A tyrosine on one strand of the target, a CVNH domain-containing protein, stands out at this site: several VH side chains of an antibody Fv gather around it. All structures here are computed, and each change in binding reflects a model's assessment of the variant's interface, not a measurement.

Target sequence: MKTTFTSVFAATAALASTASAFSITNCVTGQYKNFGEAGNKKCQNFNAGNSLTYDSNKGLTLRAFQGTDCQGASFTTTVQNACQGAPFTVLSVIAN

Starting design: VH: EVTLKESGPALVKPTQTLTLTCTFSGFSLSSSDDVVGWIRQPPGKALEWLANINYEGDKRYNPSLKNRLTISKDTSKNQVVLTMTNMDPVDTATYYCARIVQLSFDVWGQGTMVTVSS VL: DIQMTQSPSSLSASVGDRVTITCLASEDIKGFLAWYQQKPGKAPKLLIYAGSKLHSGVPSRFSGSGSGTDYTLTISSLQPEDFATYYCQQGAHPQLTFGGGTKVEIK

Modelled complex:
């Protein structure tokens, strides 16, 4: 009777693709990007705008840059899960 | 004109898996402008956000339900699919898909009522 | 998560009245708040986004205001078609949350 529930097995396999290590939201546009564990400690290009959220599963410090490829002026933040202002438009980030 | 429409079963038995499809037109989930999300509303109760997916396939889930939800997209068909496992009578609700722009649900589907009972 | 508390839970008013609905967030949401109208049996419709910006096609009698944790939807002169339930929603945290709703009944 319960042997017909093989569909539970398929749903479990689908969950394996959803993990992220950190994510950034552009609070003005609502656009966001998720990064896996391999993205930690590496420069990531993303237009996060001048108001962003940051979420990190390991609580890493975010450094946010005015230019792409982690170039130009920067600031750091540990604020998580809340929109926060940036002194410039953020075009790249690194979570260390 | 932007439209979204939900499709899926009206009745699901407890422990079964619910699969809902959102078919939309008037925009494409292949550009950087749009996000599609799912929201549910139990009869006579408040709205609850479930999940989002964006143009790159990045997903976000309501943390209280994350182990039960899977969201995916088929950009060629303008479809987003939500799967929810281990359904329970408390999951009885109207399920909506909607476009998200600027952190707001700017266009909604008409909703589909899903009843979970024996 | 951010809890959103709406007040009142219901109100009754006459056509032409000024109606005010309040939404209180458990944390500062920095103006990232939307308002929705929902009529019985229908999907919600966006009225206000980013705290105070009027969504396209929404009548100008609707306005949003507030900052920090306290937000207000105002209907300056209530019309018969405004009979509905109203919800607020915050977007300041990735876990999007809605208020419990305010039912507006017209006498």
């Amino acid at each position: 009777m319960k042997t017909t529930f093989t569909s539970v097995f398929a749903a479990t396999a689908a969950l394996a693709s959803t993990a992220s290590a950190f994510s950034i939201t552009n609070c003005v546009t609502g656009q966001y990007k998720n990064f896996g564990e391999a993205g930690n400690k590496k420069c990531q290009n993303f237009n996060a705008g001048n108001s962003l959220t940051y979420d990190s599963n390991k609580g890493l410090t975010l450094r946010a840059f005015q230019g792409t490829d982690c170039q130009g002026a920067s600031f750091t933040t540990t604020v998580q899960n809340a929109c926060q202002g940036a002194p410039f438009t953020v075009l790249s980030v690194i979570a260390n | 004109e932007v439209t979204l429409k939900e499709s899926g079963p009206a009745l699901v038995k407890p422990t079964q898996t619910l699969t809902l499809t959102c078919t939309f037109s008037g925009f494409s989930l292949s550009s950087s402008d749009d996000v599609v999300g799912w929201i549910r509303q139990p009869p006579g109760k408040a709205l609850e956000w479930l999940a989002n997916i964006n143009y790159e396939g990045d997903k976000r889930y309501n943390p209280s339900l994350k182990n039960r939800l899977t969201i995916s997209k088929d950009t060629s068909k303008n479809q987003v699919v939500l799967t929810m496992t281990n359904m329970d009578p408390v999951d009885t609700a109207t399920y909506y898909c909607a476009r998200i722009v600027q952190l707001s649900f700017d266009v909604w589907g008409q909703g589909t009522m899903v009843t979970v009972s024996s | 998560d951010i809890q959103m508390t709406q007040s009142p839970s219901s109100l009754s008013a006459s056509v032409g009245d000024r109606v005010t609905i309040t939404c209180l967030a458990s944390e500062d949401i920095k103006g990232f708040l939307a308002w929705y109208q929902q009529k019985p049996g229908k999907a919600p419709k966006l009225l206000i986004y980013a705290g105070s910006k009027l969504h396209s096609g929404v009548p100008s009698r609707f306005s949003g205001s507030g900052s920090g944790t306290d937000y207000t939807l105002t209907i300056s002169s209530l019309q018969p078609e405004d009979f509905a339930t109203y919800y607020c929603q915050q977007g300041a945290h990735p876990q999007l949350t809605f208020g419990g709703g305010t039912k507006v009944e017209i006498k």

Numbering runs sequentially along each chain, and antibody residues are marked VH or VL. The tyrosine is target Y32, initially surrounded by VH V35, N52, N54, D58 and R60. VL meets target C27 and the loop from N81 to C83. Each step alters the best design so far, the incumbent, and is compared with it.

What does F to Y at position 32 of VL do, where the CDR-L1 ring rests against target C27 and C83?

Prediction: The substitution is predicted to stabilize the complex and is carried forward. VL Y32 keeps both cysteine contacts and adds a hydrogen bond to target S51, while VH N54 gains packing against target Q31. The hydroxyl probably helps by reaching a polar partner without sacrificing the ring's fit.

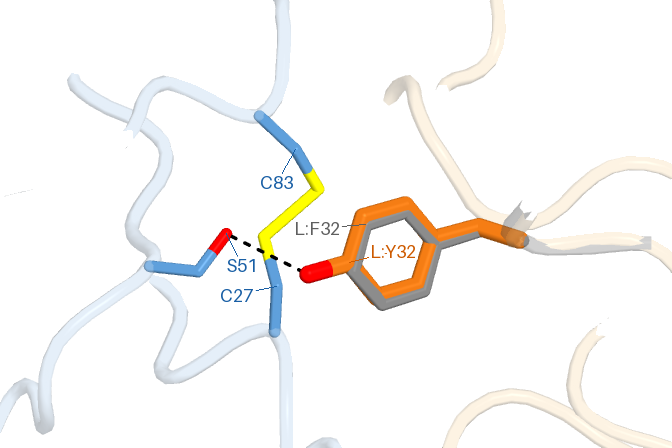
F to Y at VL position 32 beside target C27, S51 and C83, with the old binder overlaid on the new pose (old side chain gray, new orange, target blue). The close-ups each come from a single predicted structure, whose polar contacts are dashed; some don't hold up in repeat predictions, and the text doesn't count them.

What about Y to F at positions 55 and 61 of VH, with P to L at position 94 of VL? VH Y55 touches target Q31, VH Y61 has no consistent partner, and VL P94 lies against target T53 and N81.

Prediction: Together they are predicted to destabilize the complex. VH F55 still meets target Q31, though VH N54 loses its packing there. VL L94 trades target T53 for D55 and gains a backbone hydrogen bond with N81. Losing proline's rigidity may outweigh that bond, but its effect is not isolated.

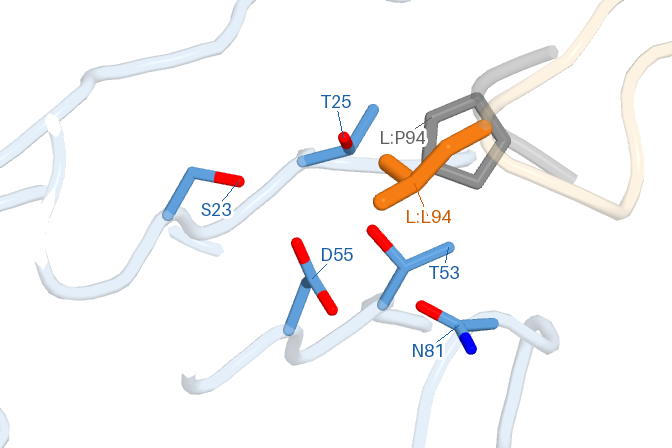
P to L at VL position 94, near target T53, D55 and N81.

How do D to L at position 33 and D to Y at position 58 of VH fare alongside A to Y at position 92 of VL? VH D33 grazes target T29 and Q31, VH D58 lies along target Y32 to N34 and hydrogen-bonds at both ends, and VL A92 pairs backbones with target C83.

Prediction: This set is predicted to destabilize the complex greatly, and the antibody cannot be placed reliably. A bulky ring may disrupt the close fit at VH position 58, although the other substitutions could be responsible.

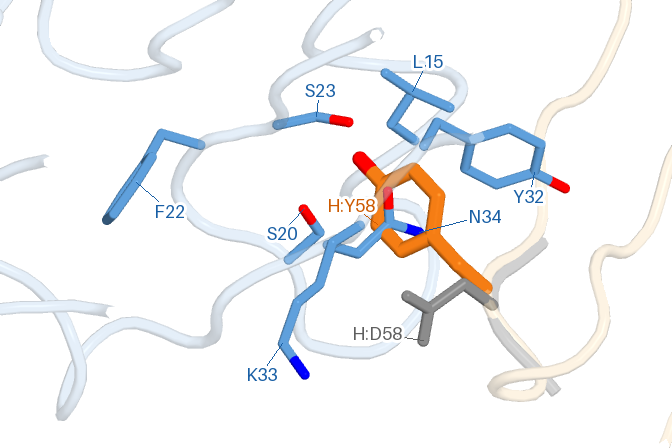
D to Y at VH position 58, overlaid on the earlier pose near target Y32, K33 and N34.

And A to Y at position 92 of VL alone, where alanine's backbone hydrogen-bonds to target C83?

Prediction: Even alone, it is predicted to destabilize the complex severely, leaving no dependable pose. A backbone bond needs no large side chain, and tyrosine may change how CDR-L3 sits against the target loop.

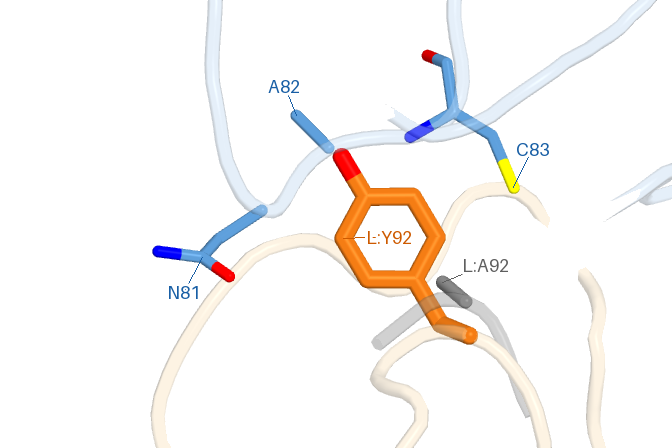
A to Y at VL position 92, near target N81, A82 and C83.

What follows from D to T at position 33, N to W at position 54 and Q to Y at position 102, all in VH? VH D33 skims target T29 and Q31, VH N54 touches and hydrogen-bonds to target Q31 and Y32, and VH Q102 rests on target T29, pairing backbones with it.

Prediction: A large destabilization is predicted, with the binding geometry unresolved. Tryptophan cannot reproduce asparagine's compact amide bonding, which is one possible cause.

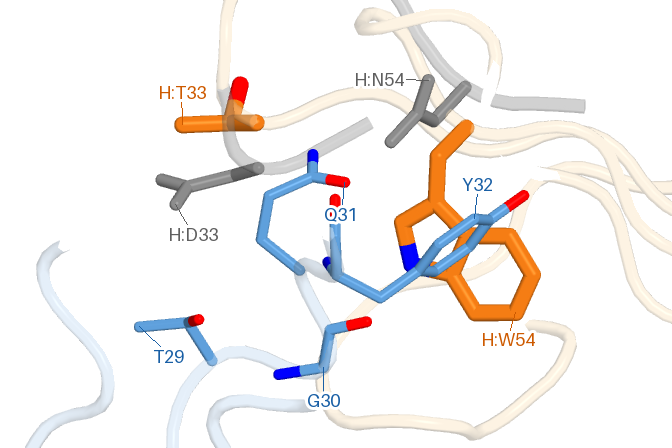
N to W at VH position 54 and D to T at VH position 33, overlaid on the earlier pose near target T29 to Y32.

What happens with Y to V at position 32 of VL, whose tyrosine covers target C27 and C83 and bonds to S51?

Prediction: Valine is predicted to destabilize the complex. It only brushes target C83, and VH N54 loses its packing against target Q31. Being hydrophobic seems insufficient here without the ring's reach.

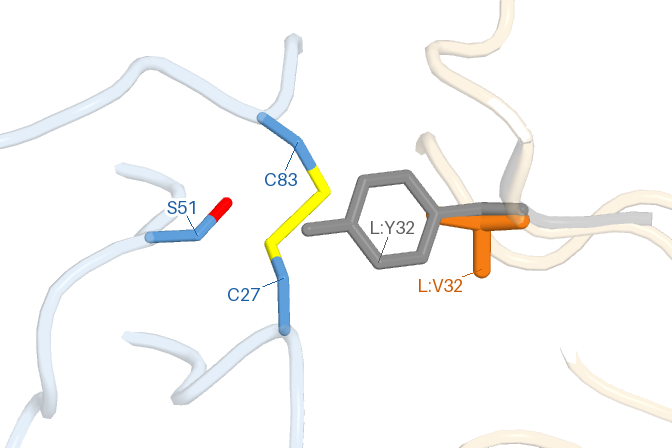
Y to V at VL position 32, near target C27, S51 and C83.

How does R to F at position 60 of VH combine with Y to F at position 32 and H to N at position 93 of VL? VH R60 hydrogen-bonds to target S23 and T25 and leans on Y32. VL Y32 meets target C27, S51 and C83, while VL H93 touches target N81 and A82, bonding to the former's backbone.

Prediction: The combination is predicted to destabilize the complex sharply, and its contacts cannot be trusted. Both phenylalanines remove hydrogen-bonding groups, which plausibly contributes.

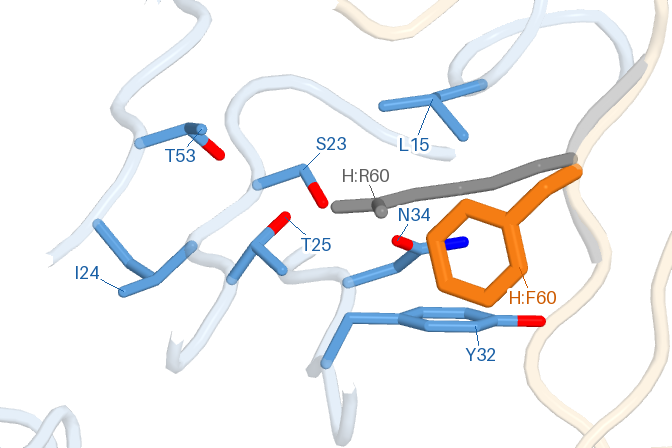
R to F at VH position 60, overlaid on the earlier pose near target S23, T25 and Y32.

What of S to D at position 32 and D to G at position 33 of VH, plus P to T at position 94 of VL? The VH S32 backbone bonds to target Q31, VH D33 lightly meets target T29 and Q31, and VL P94 contacts target T53 and N81.

Prediction: This step is predicted to destabilize the complex. VH D32 loses the bond, VH G33 just reaches target Q31, and VL T94 retains only target T53. New hydrogen bonding from VH N52 to target Y32 apparently fails to compensate.

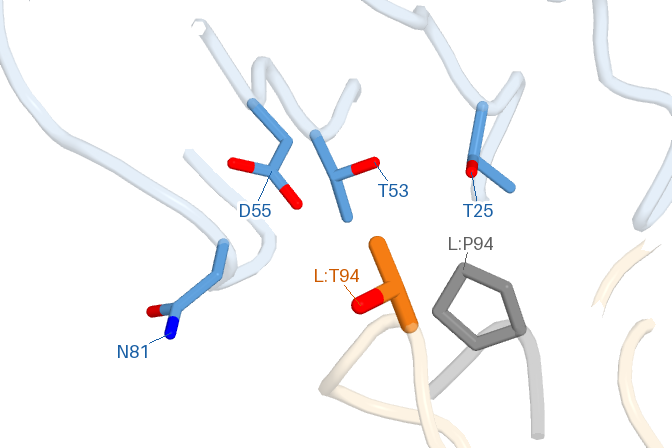
P to T at VL position 94, near target T53, D55 and N81.

What does R to S at position 60 of VH do by itself, given arginine's contacts with target S23, T25 and Y32?

Prediction: It is predicted to destabilize the complex greatly, and no credible pose emerges. Serine can hydrogen-bond, but is probably too short to reach the two target hydroxyls or lie along the tyrosine ring.

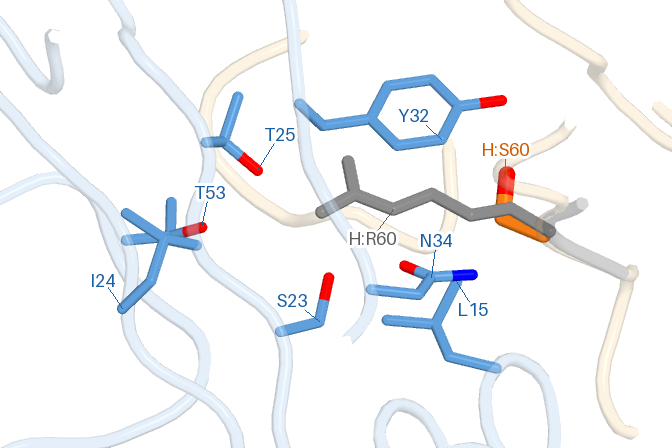
R to S at VH position 60, overlaid on the earlier pose near target S23, T25 and Y32.

What if R to S at position 60 of VH comes with Q to L at position 102 of VH and P to H at position 94 of VL? Besides the arginine's partners, this involves target T29, met by VH Q102, and target T53 and N81, met by VL P94.

Prediction: Strong destabilization is again predicted, with the placement uncertain. The added substitutions do not rescue the loss of arginine, and their own effects remain hidden.

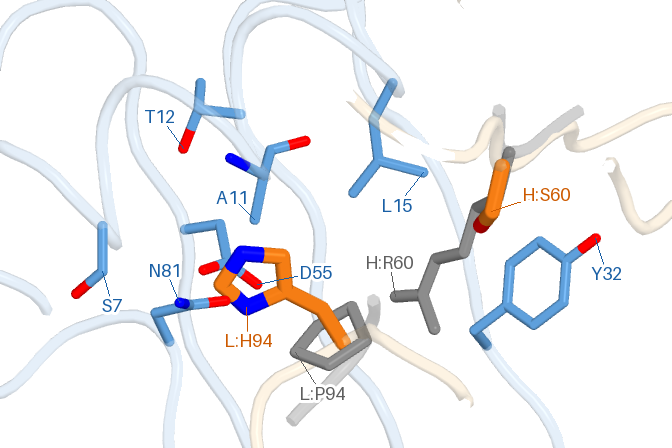
R to S at VH position 60 and P to H at VL position 94, overlaid on the earlier pose near target Y32, D55 and N81.

How does CDR-H2 respond to N to D at position 54, E to D at position 56 and R to I at position 60? VH N54 bonds to target Q31 and Y32, VH E56 forms a salt bridge with target K33, and VH R60 spans target S23, T25 and Y32.

Prediction: These are predicted to destabilize the complex heavily, yielding no reliable arrangement. Isoleucine's inability to replace arginine's hydrogen bonds may be enough. The aspartates also remove a donor at VH position 54 and shorten the acid's reach at 56.

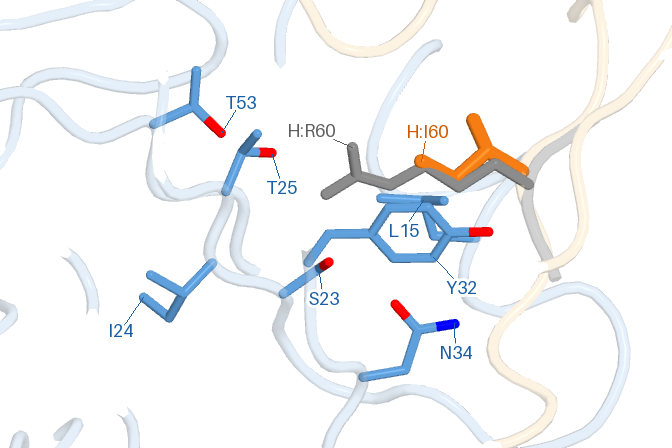
R to I at VH position 60, overlaid on the earlier pose near target S23, T25 and Y32.

What comes of D to Y at position 33 and N to W at position 54 of VH, with Y to W at position 32 of VL? VH D33 grazes target T29 and Q31, VH N54 bonds to target Q31 and Y32, and VL Y32 meets target C27, S51 and C83.

Prediction: The larger side chains are predicted to destabilize the complex severely. With no settled pose, crowding and lost hydrogen bonds are only plausible explanations.

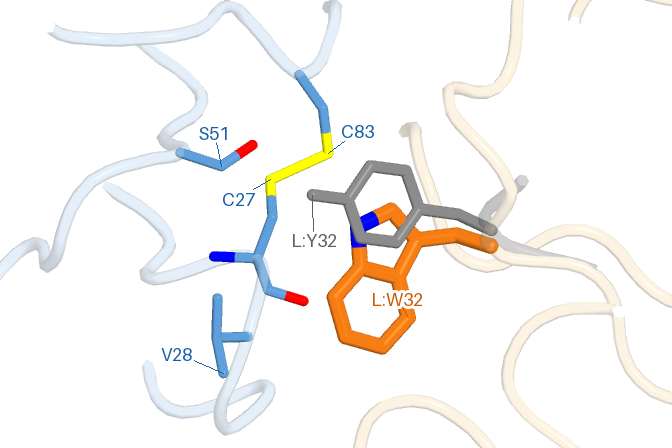
Y to W at VL position 32, overlaid on the earlier pose near target C27, S51 and C83.

How do Q to G at position 102 and L to M at position 103 of VH fare with L to F at position 96 of VL? VH Q102 touches and pairs backbones with target T29, VH L103 sits against target C27 and G30, and VL L96 has no regular target partner.

Prediction: This step is predicted to stabilize the complex, and all three substitutions enter the incumbent. VH G102 keeps the backbone bond, VH M103 contacts target T25 and C27, and the backbones of VH N52 and I53 gain hydrogen bonds to target Y32. Glycine may let CDR-H3 settle while flexible methionine adapts to the surface. VL F96 makes no lasting target contact but could act indirectly, so credit cannot be assigned.

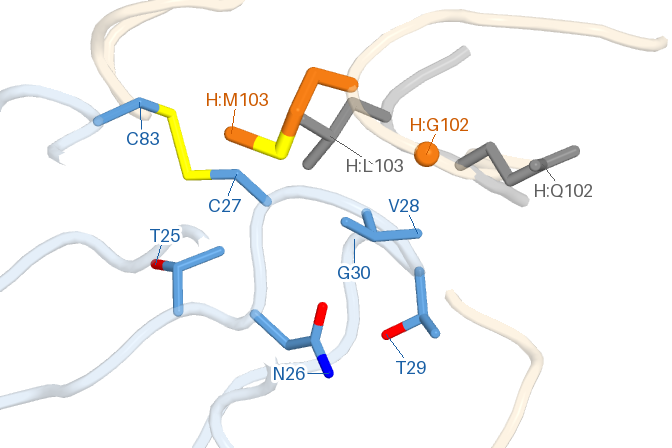
L to M at VH position 103 and Q to G at VH position 102, near target T25, C27, T29 and G30.

What about D to N at position 33 of VH, which now only brushes target Q31?

Prediction: The complex is predicted to be about as stable as before, and the incumbent stays. VH N33 skims target T29 and Q31, suggesting that the negative charge matters little at this edge.

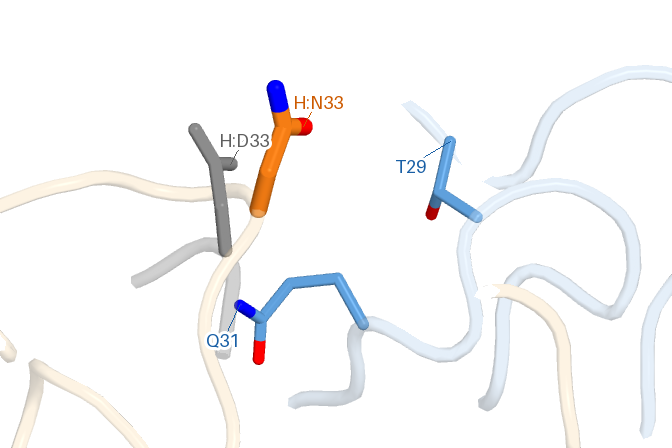
D to N at VH position 33, near target T29 and Q31.

How does CDR-L3 respond to A to Y at position 92, H to S at position 93 and P to T at position 94? VL A92 pairs backbones with target C83, VL H93 engages target N81 and A82, and VL P94 touches target T53 and N81.

Prediction: The altered loop is predicted to destabilize the complex greatly. VL Y92 keeps the backbone bond and lies against target A82 and C83, and VH M103 also reaches that cysteine. However, VL S93 retains only glancing contacts, VL T94 leaves target N81, and VL K30 loses its bond to the target C83 backbone. Tyrosine can evidently be accommodated in this setting, but the added packing seems not to repay the losses around it.

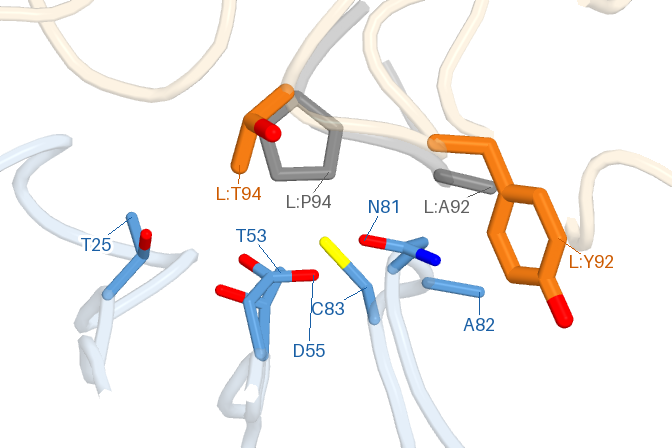
A to Y at VL position 92 and P to T at VL position 94, near target T53, N81, A82 and C83.

What happens with Y to N at position 55, R to N at position 60 and V to I at position 101 of VH? The old residues respectively rest on target Q31, span target S23, T25 and Y32, and graze target T29.

Prediction: They are predicted to destabilize the complex strongly, leaving the pose in doubt. As with serine, a short polar residue at VH position 60 probably lacks arginine's reach, though the other substitutions may contribute.

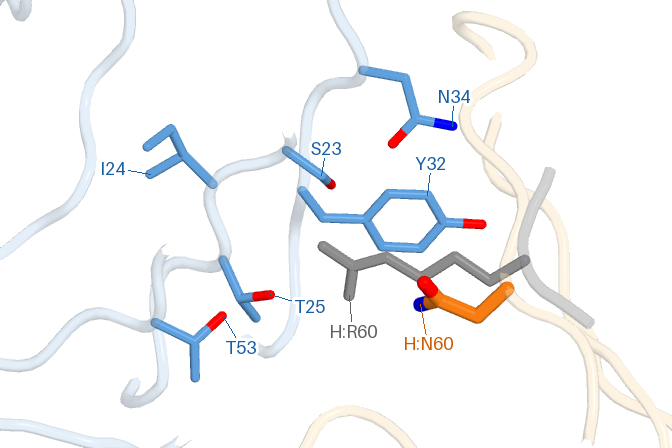
R to N at VH position 60, overlaid on the earlier pose near target S23, T25 and Y32.

What follows from G to E at position 57, G to H at position 102 and M to L at position 103 of VH? VH G57 has no consistent target contact, VH G102 pairs backbones with target T29, and VH M103 touches target T25 and C27.

Prediction: A large destabilization is predicted, without a trustworthy pose. Leucine is tolerated in earlier incumbents, so suspicion falls on replacing the glycines, which may permit tight loop turns.

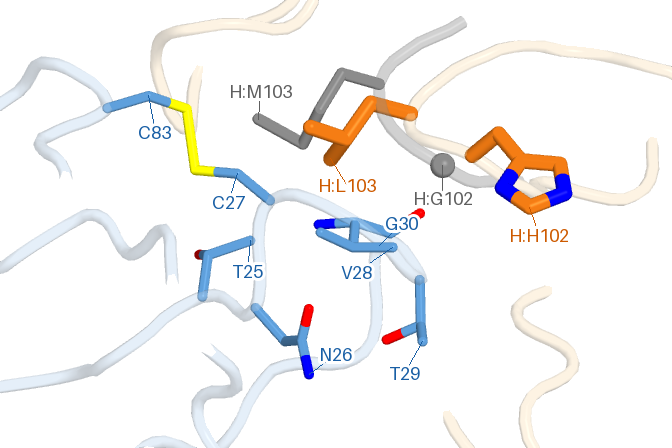
M to L at VH position 103 and G to H at VH position 102, near target T25, C27 and T29.

The best design overall is: VH: EVTLKESGPALVKPTQTLTLTCTFSGFSLSSSDDVVGWIRQPPGKALEWLANINYEGDKRYNPSLKNRLTISKDTSKNQVVLTMTNMDPVDTATYYCARIVGMSFDVWGQGTMVTVSS VL: DIQMTQSPSSLSASVGDRVTITCLASEDIKGYLAWYQQKPGKAPKLLIYAGSKLHSGVPSRFSGSGSGTDYTLTISSLQPEDFATYYCQQGAHPQFTFGGGTKVEIK

It carries Q to G at position 102 and L to M at position 103 of VH, with F to Y at position 32 and L to F at position 96 of VL. Together these are predicted to stabilize the complex greatly relative to the start, with moderate confidence in the modelled interface.

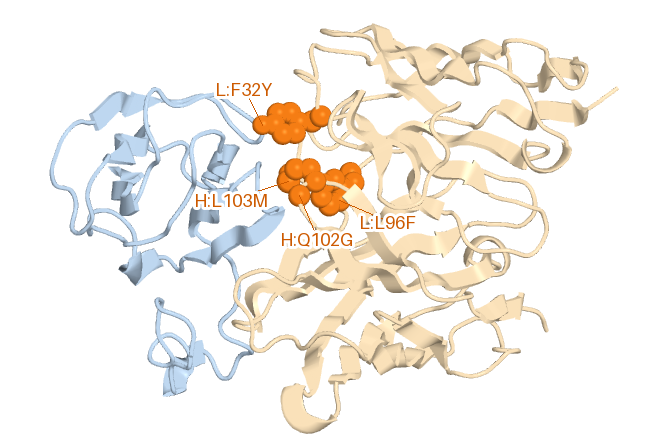
The whole final complex, with the target pale blue, the binder pale orange and side chains that differ from the start as orange spheres.

What does this target want from a binder? The predictions favor a largely polar CDR-H2 along target Q31 to N34, with a long hydrogen-bonding arginine at VH position 60 reaching target S23 and T25. The amide of VH N54 and the acids VH E56 and D58 complete that surface, although they are varied only in combinations. At target C27 and C83, the preference is for VL Y32, a ring whose hydroxyl reaches target S51. Small VL A92, followed by H93 and P94, suits the target loop from N81 to C83, while flexible VH G102 and M103 are favored as a group with VL F96.

The predictions argue against replacing VH R60, shrinking VL Y32 to valine or enlarging VL A92 to tyrosine. Less directly, they discourage bulky rings at VH positions 54, 58 and 102, and extra packing bought at the cost of existing hydrogen bonds.